Side-chain replacements in a minibinder against an OmpR/PhoB-type domain protein

The target is an OmpR/PhoB-type domain-containing protein from Ideonella.

Target sequence: MLASSAAELSHLPRPAQPLPTASTETATPNTWTLHVGLGQLKAPNGLSRKLSNNERTLLYCLAQQPGEVISAEVLSAQLQIPHENYDKHRIEVIISRLRRNTEQTIGLSLPLFAKRGTGYCVKDIALAD

Starting binder sequence: NDDDENLTEDQENSIEFFINILFMLAEALREGELEEKAREYVEFAKKMGFSLREARRYLRRAARRRPEIPNSEELIETFLRIFEELQ

The two are predicted to dock like this:
């Protein structure tokens, strides 16, 4: 793309970057984005919420291995709970609040799935930072 | 005043939802798209189950909590007008 493209640019001014301008984005795929350092979760509808430290840590652990089931015990270890203090119910509470708070602030269901007796997984959450 | 100190988690989340809405509408205003985006977010708020009275209450609390959002009075007025129109 050489001088002929530049000559055709003699029309109206164009953006410095030939990225799609307003017309193409936000064909919102079903992909969420977790901004781990900021603790921000952005949904496909464009809304976002700030995560608590427990929510961020747990969601990060799950999103690192999409589709893989991670046990409540492994998740507890990521929250730096000593193994002797592991409590599956505590993980269940954090998961439940993560789902509820996300639905109430963003209006979409978090793509987090419980596999009874095994653990949890997520799909369609991309990591950013 | 117990309202500010005893908000339930559900109420806090509702305020945060409407804070989201105000930021999106402020951007829409800057881009000359306020009416279109307000209509979109009114439909979304109705789908979430908010009544007109609830939306007014939470929008005012959201604006008070985030005073840096520009033009919030205009944003709220536009949102609520459209909310009423689309019933």
């Amino acid at each position: 793309m050489l001088a002929s493209s530049a000559a055709e640019l003699s029309h109206l001014p164009r953006p410095a970057q030939p990225l799609p301008t307003a017309s193409t984005e936000t064909a919102t795929p079903n992909t969420w984005t977790l901004h781990v350092g900021l603790g921000q979760l952005k949904a496909p509808n464009g809304l976002s919420r700030k995560l608590s430290n427990n929510e961020r840590t747990l969601l990060y652990c799950l999103a690192q291995q999409p589709g893989e089931v991670i046990s409540a015990e492994v998740l507890s270890a990521q929250l730096q709970i000593p193994h002797e203090n592991y409590d599956k119910h505590r993980i269940e509470v954090i998961i439940s609040r993560l789902r509820r708070n996300t639905e109430q602030t963003i209006g979409l269901s978090l793509p987090l799935f419980a596999k009874r007796g095994t653990g949890y997984c997520v799909k369609d959450i991309a990591l950013a930072d | 005043n117990d309202d500010d100190e005893n908000l339930t988690e559900d109420q806090e989340n509702s305020i945060e939802f409407f804070i989201n809405i105000l930021f999106m509408l402020a951007e829409a205003l800057r881009e000359g798209e306020l009416e279109e985006k307000a209509r979109e977010y009114v439909e979304f708020a109705k789908k979430m189950g908010f009544s007109l009275r609830e939306a007014r209450r939470y929008l005012r609390r959201a604006a008070r909590r985030r005073p840096e959002i520009p033009n919030s009075e205009e944003l709220i007025e536009t949102f609520l007008r459209i909310f009423e129109e689309l019933q």

All structures and outcomes here are computed predictions, and none has been tested by experiment.

1. Replacing M with T at position 48, in the binder's third helix, brings a large predicted loss against the starting design. The methionine rests against target Q104 and G107, whereas the threonine candidate has no reliable placement on the target. A short, branched side chain probably cannot span the same distance.

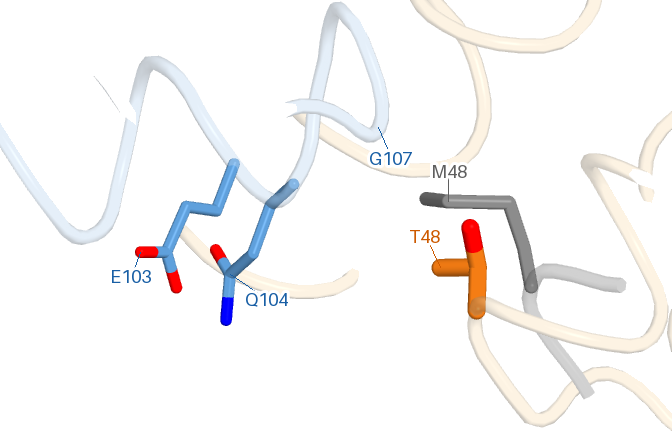
M to T at binder position 48, with the old side chain in gray, the new one in orange and target E103, Q104 and G107 in blue. Throughout, dashed lines are the polar contacts of just the one model drawn; the text counts only contacts that most of the models share.

2. With M to T at position 24, in the second helix, the candidate is expected to be a much weaker binder than the start. The methionine only grazes target G46 and L47, yet with threonine the binding arrangement becomes uncertain. Such light contact hardly explains the loss, so threonine's poorer fit to a helix may contribute.

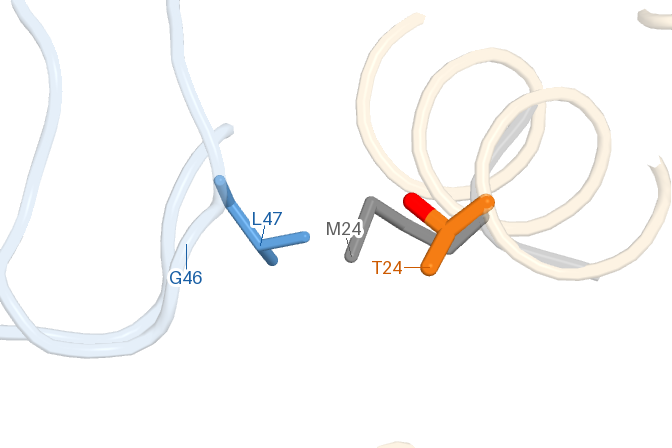
M to T at position 24 near target G46 and L47, with the candidate laid onto the earlier pose.

3. The replacement of Y with N at position 41, in the third helix, is predicted to impair binding. Tyrosine brushes target N45 and L47, while asparagine makes no lasting contact and the binder docks differently. The ring may help set the binder's orientation. The starting design remains the running best.

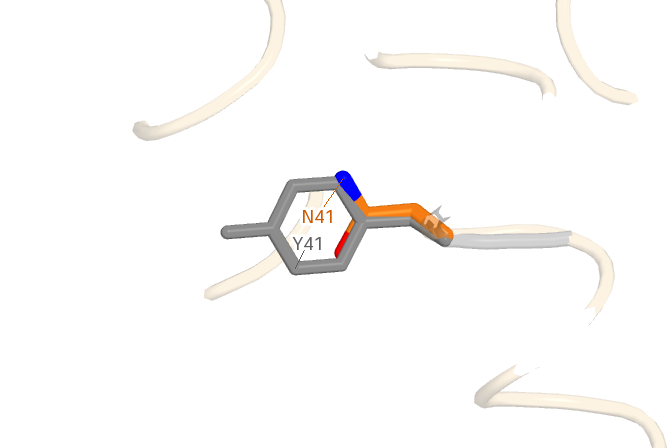
Y to N at position 41, with the old binder laid onto the new pose and no target residue close enough to draw.

4. Changing E to K at position 9, in the second helix, gives a candidate that badly underperforms in silico. The glutamate forms a salt bridge with target R97 and a hydrogen bond to target N101. With lysine, no convincing complex emerges, plausibly because a positive charge now faces the arginine and attraction turns to repulsion.

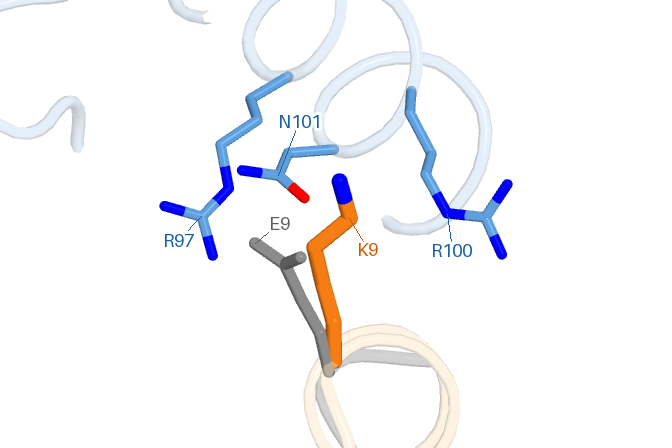
E to K at position 9 near target R97, R100 and N101, with the candidate laid onto the earlier pose.

5. A candidate with K to L at position 46, in the third helix, is predicted to bind more tightly. Neither side chain keeps contact with the target, and the differences appear elsewhere. Binder F17 now packs against target I106, binder M24 settles onto target G46, and binder Y41 hydrogen-bonds to the backbone of target N45, while binder F44 leaves target G107. Leucine may subtly alter how the binder's helices sit, though the contacts do not show how. This candidate becomes the running best, and L46 is carried forward.

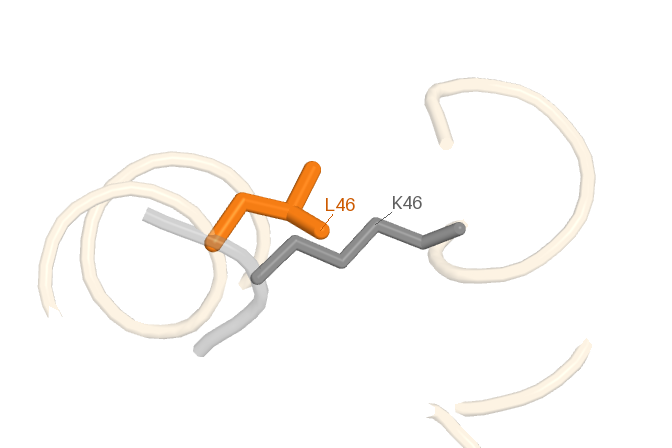
K to L at position 46, with no target residue close enough to draw.

6. K to M at position 37, also in the third helix, is predicted to impair binding severely. This lysine has no persistent partner on the target, yet the methionine candidate cannot be placed with confidence. The contacts do not explain the result; the charge may matter within the binder itself.

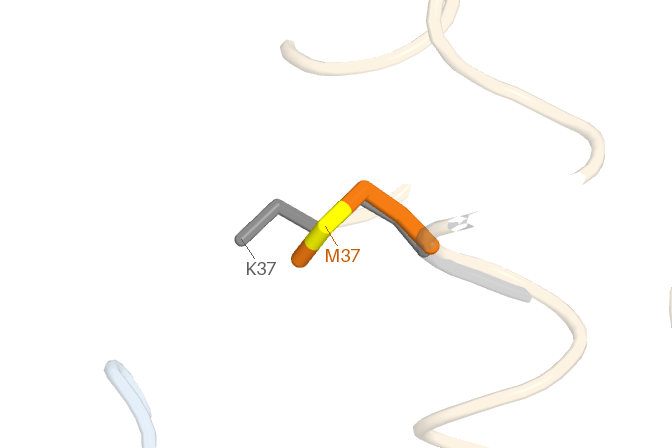
K to M at position 37, with the candidate laid onto the earlier pose and no target residue close enough to draw.

7. Replacing E with L at position 16, in the second helix, produces a large predicted loss. The glutamate lies against target T105, and with leucine the binder finds no dependable docking position. Although the original contact is simple packing, the site may be partly exposed to water and better suited to a charged group.

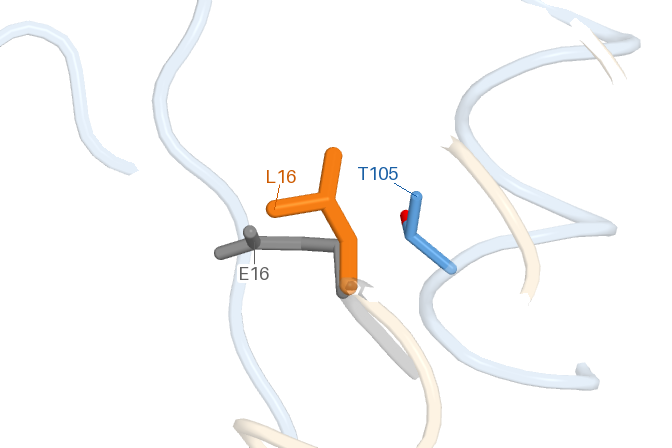
E to L at position 16 beside target T105, with the candidate laid onto the earlier pose.

8. The candidate with E to W at position 16 is predicted to bind far more weakly than the running best. Despite its size, tryptophan only skims target T105, where glutamate packs, and binder M24 loses its hold on target G46. The bulky ring may disturb the seating of the whole helix.

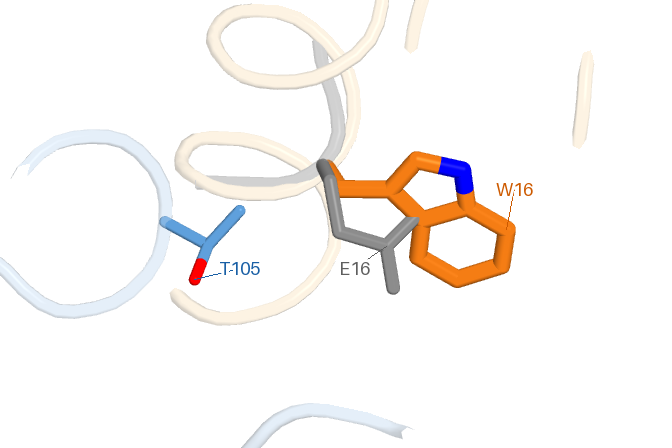
E to W at position 16 beside target T105.

9. N to K at position 20, in the second helix, is expected to make a much weaker binder. Asparagine rests on target L47 and hydrogen-bonds to the backbone of target S48 and T105. The lysine candidate has no well-defined bound position. Backbone groups demand precise geometry, which a short amide probably supplies and a long, flexible amine does not.

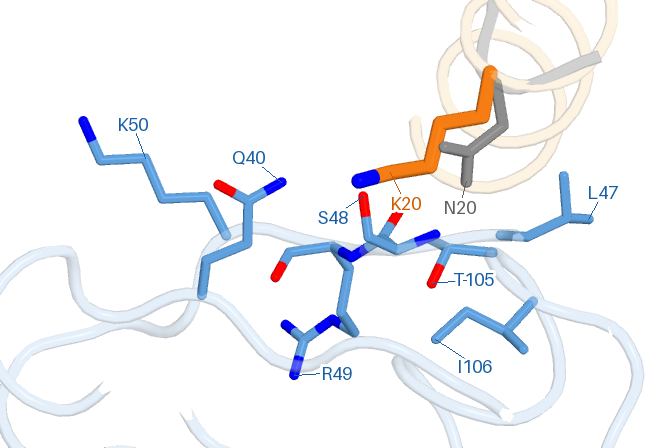
N to K at position 20 among target residues including L47, S48 and T105, with the candidate laid onto the earlier pose.

10. With E to F at position 16, the candidate underperforms in silico. The binder adopts a different pose, in which phenylalanine meets target R99 in place of glutamate's contact with target T105. Leucine, tryptophan and phenylalanine all fall short here, which suggests that glutamate's charge or polarity is worth more than added hydrophobic surface.

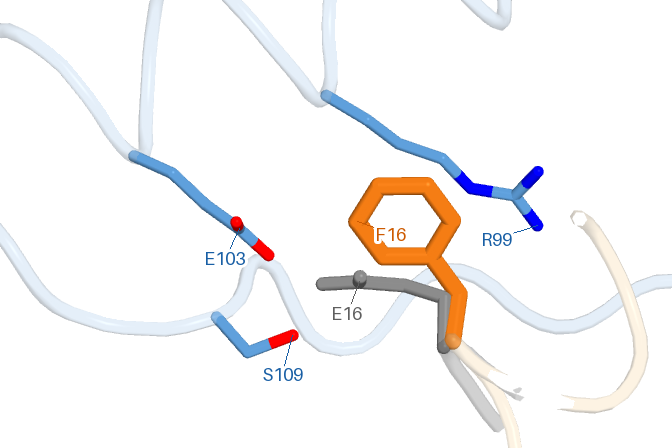
E to F at position 16 near target R99, E103 and S109, with the old binder laid onto the new pose.

11. Changing N to R at position 13, in the second helix, leads to a steep predicted loss. The asparagine nestles against target N101, Q104 and T105, hydrogen-bonding to N101 and Q104. With arginine, the complex is no longer modelled with confidence. It is probably too long for this snug site, and its charge may sit poorly near target R97 and R100.

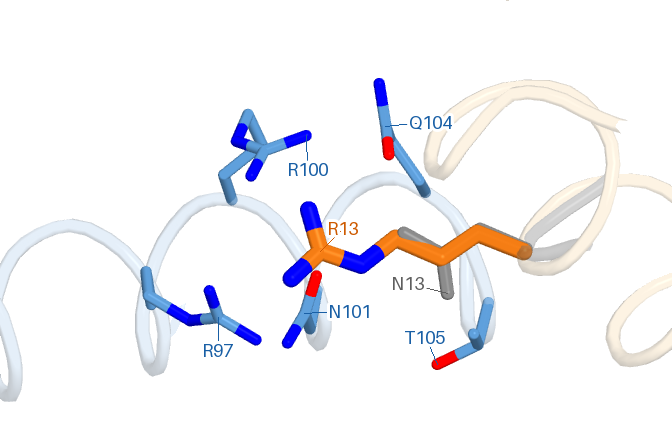
N to R at position 13 near target R97, R100, N101, Q104 and T105, with the candidate laid onto the earlier pose.

12. F to N at position 17, in the second helix, is predicted to impair binding greatly. The phenyl ring covers target L47, T105 and I106, and the asparagine candidate lacks a trustworthy pose. A small polar amide presumably cannot shield this largely nonpolar patch from water as the ring does.

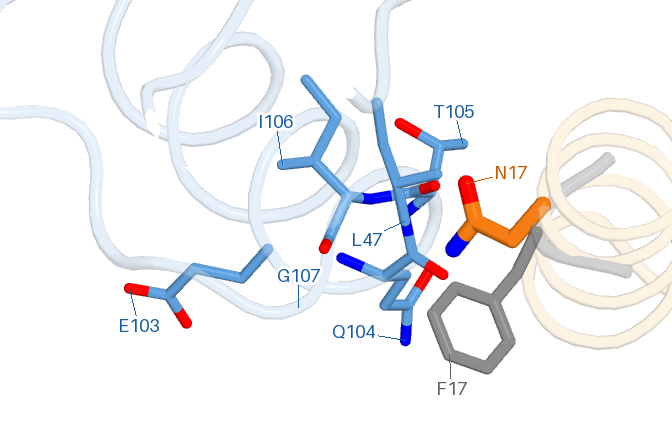
F to N at position 17 near target residues including L47, T105 and I106, with the candidate laid onto the earlier pose.

13. A candidate carrying M to I at position 24 is expected to be a weaker binder. Methionine packs against target G46 in the running best, but isoleucine makes only glancing contact with target G46 and L47. The binder shifts, its F17 leaves target I106, and its N20 loses the hydrogen bond to the backbone of target T105. Isoleucine and threonine both branch close to the backbone, so this site seems to prefer methionine's unbranched reach.

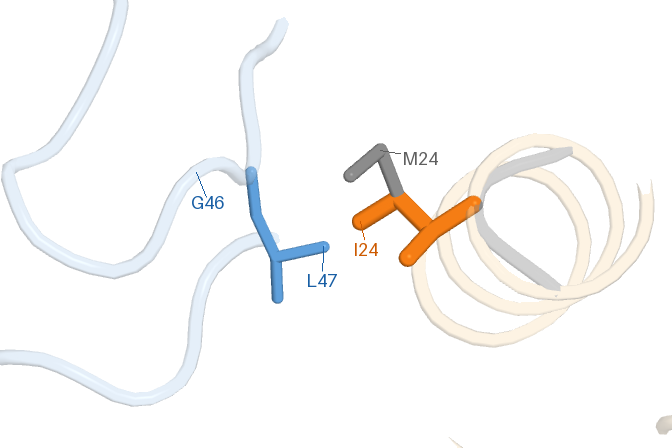
M to I at position 24 near target G46 and L47, with the old binder laid onto the new pose.

14. Replacing F with L at position 44, in the third helix, brings a large predicted gain. Phenylalanine lies against target N45 and L108 in the running best, whereas leucine sits on target G107. Glycine leaves its backbone open to close approach, and the smaller hydrophobic side chain may fit there better than a rigid ring. The candidate, carrying both L44 and L46, becomes the running best.

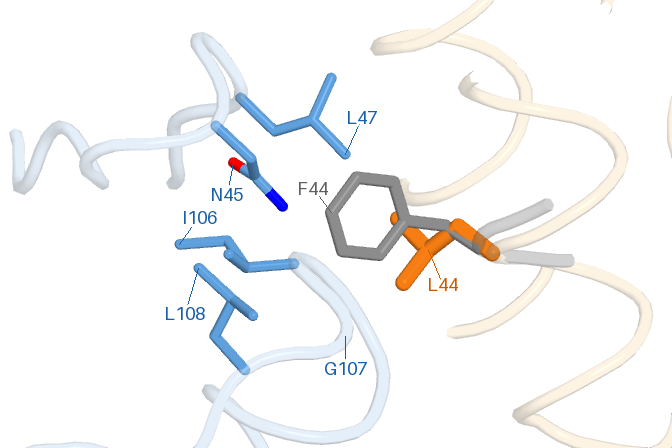
F to L at position 44 near target N45, L47, I106, G107 and L108.

15. E to Y at position 40, in the third helix, leaves predicted binding about the same. Tyrosine packs against target N45, which glutamate scarcely reaches. Closer contact evidently need not improve a design, and the replacement is not kept.

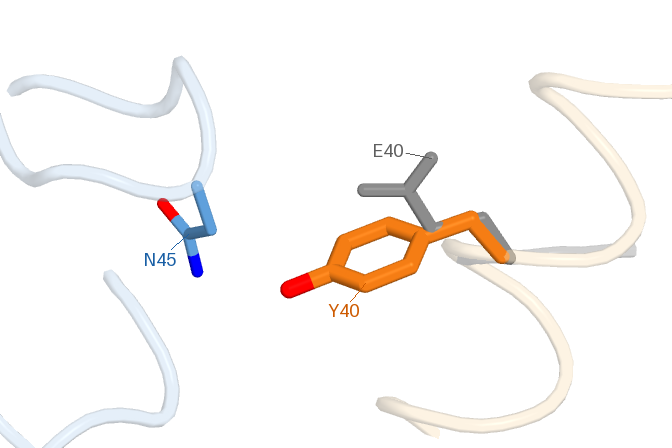
E to Y at position 40 beside target N45.

16. K to M at position 37, now made with L44 present, again underperforms heavily in silico. As before, lysine has no stable contact with the target, and the methionine candidate's placement is uncertain. The interface offers no explanation in either background.

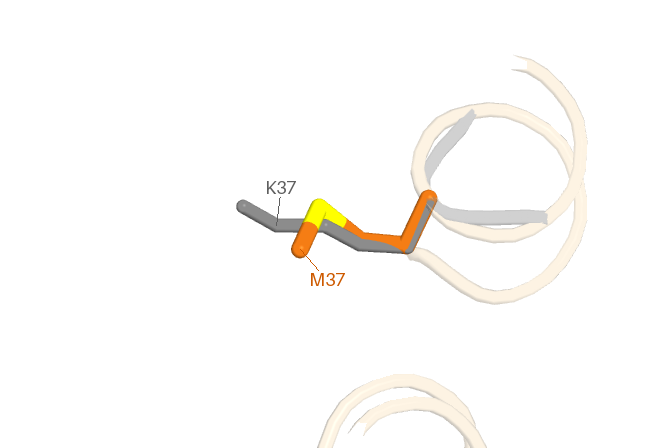
K to M at position 37, with the candidate laid onto the earlier pose and no target residue near enough to show.

17. With F to Y at position 50, in a binder loop, the candidate is predicted to bind about as well as the running best. The pose shifts, but neither ring engages the target consistently, which may be why the added hydroxyl matters little. The binder keeps F50.

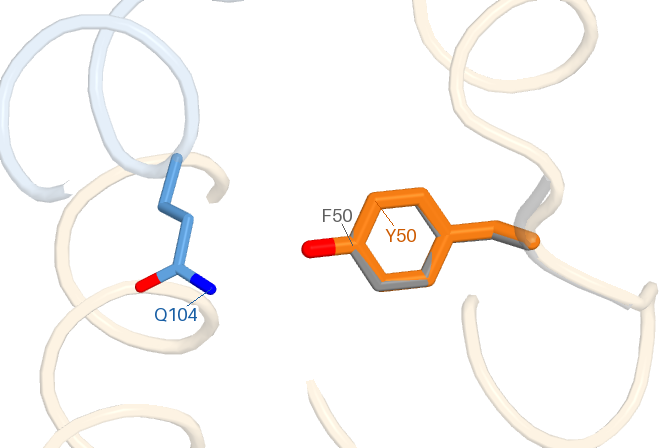
F to Y at position 50 near target Q104, with the old binder laid onto the new pose.

18. Changing F to W at position 17 yields a large predicted loss. Phenylalanine fits against target L47, T105 and I106, while tryptophan leaves the binder without a credible docked position. Since asparagine also fares poorly, the site appears to select for both size and nonpolar character.

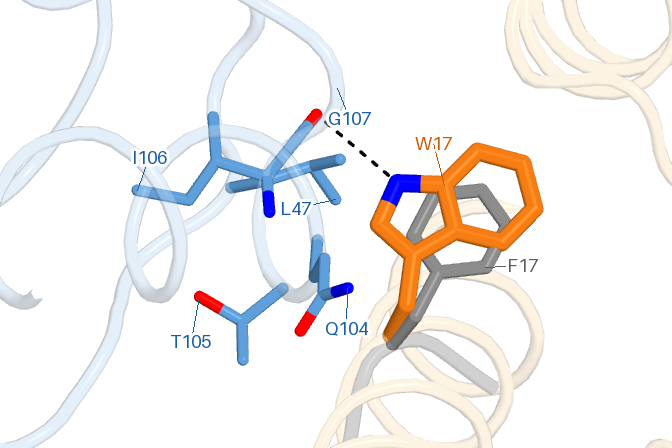
F to W at position 17 near target L47, Q104, T105, I106 and G107.

The best design overall is candidate 14, which combines K to L at position 46 with F to L at position 44. It has a confidently modelled interface and is predicted to bind much more tightly than the start.

Final binder sequence: NDDDENLTEDQENSIEFFINILFMLAEALREGELEEKAREYVELALKMGFSLREARRYLRRAARRRPEIPNSEELIETFLRIFEELQ

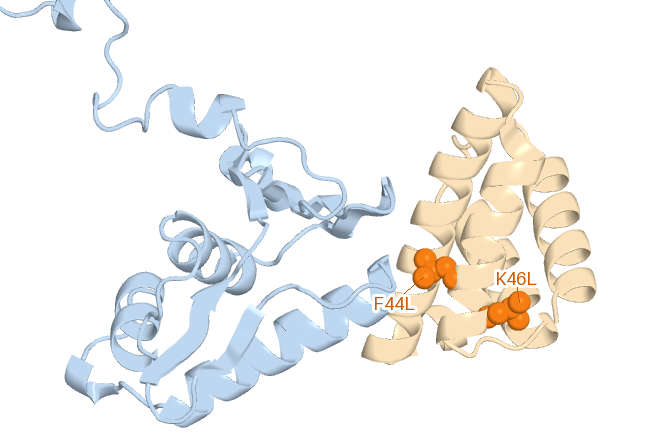
The whole final complex, with the target in pale blue, the binder in pale orange and the side chains that differ from the start as orange spheres.

The predictions favor a binder whose second helix matches the target's charged, polar and nonpolar patches in turn. Acidic binder residues E9 and D10 pair with target R97 and R100, respectively. Short amides suit binder positions 13 and 20, the former bonding to target N101 and Q104 and the latter to the backbone of target S48 and T105. Phenylalanine at binder position 17 covers target L47, T105 and I106, and methionine at position 24 reaches target G46.

On the third helix, the predictions favor binder Y41 against target N45 and L47, a compact leucine at position 44 against target G107, and a long methionine at position 48 against target Q104 and G107. They also prefer leucine at binder position 46 and lysine at 37, although neither contacts the target steadily. The replacements to avoid in the binder are positive charges at 9, 13 or 20, hydrophobic substitutes for E16, a small polar residue or a larger ring at 17, side chains branched near the backbone at 24 or 48, asparagine at 41 and methionine at 37.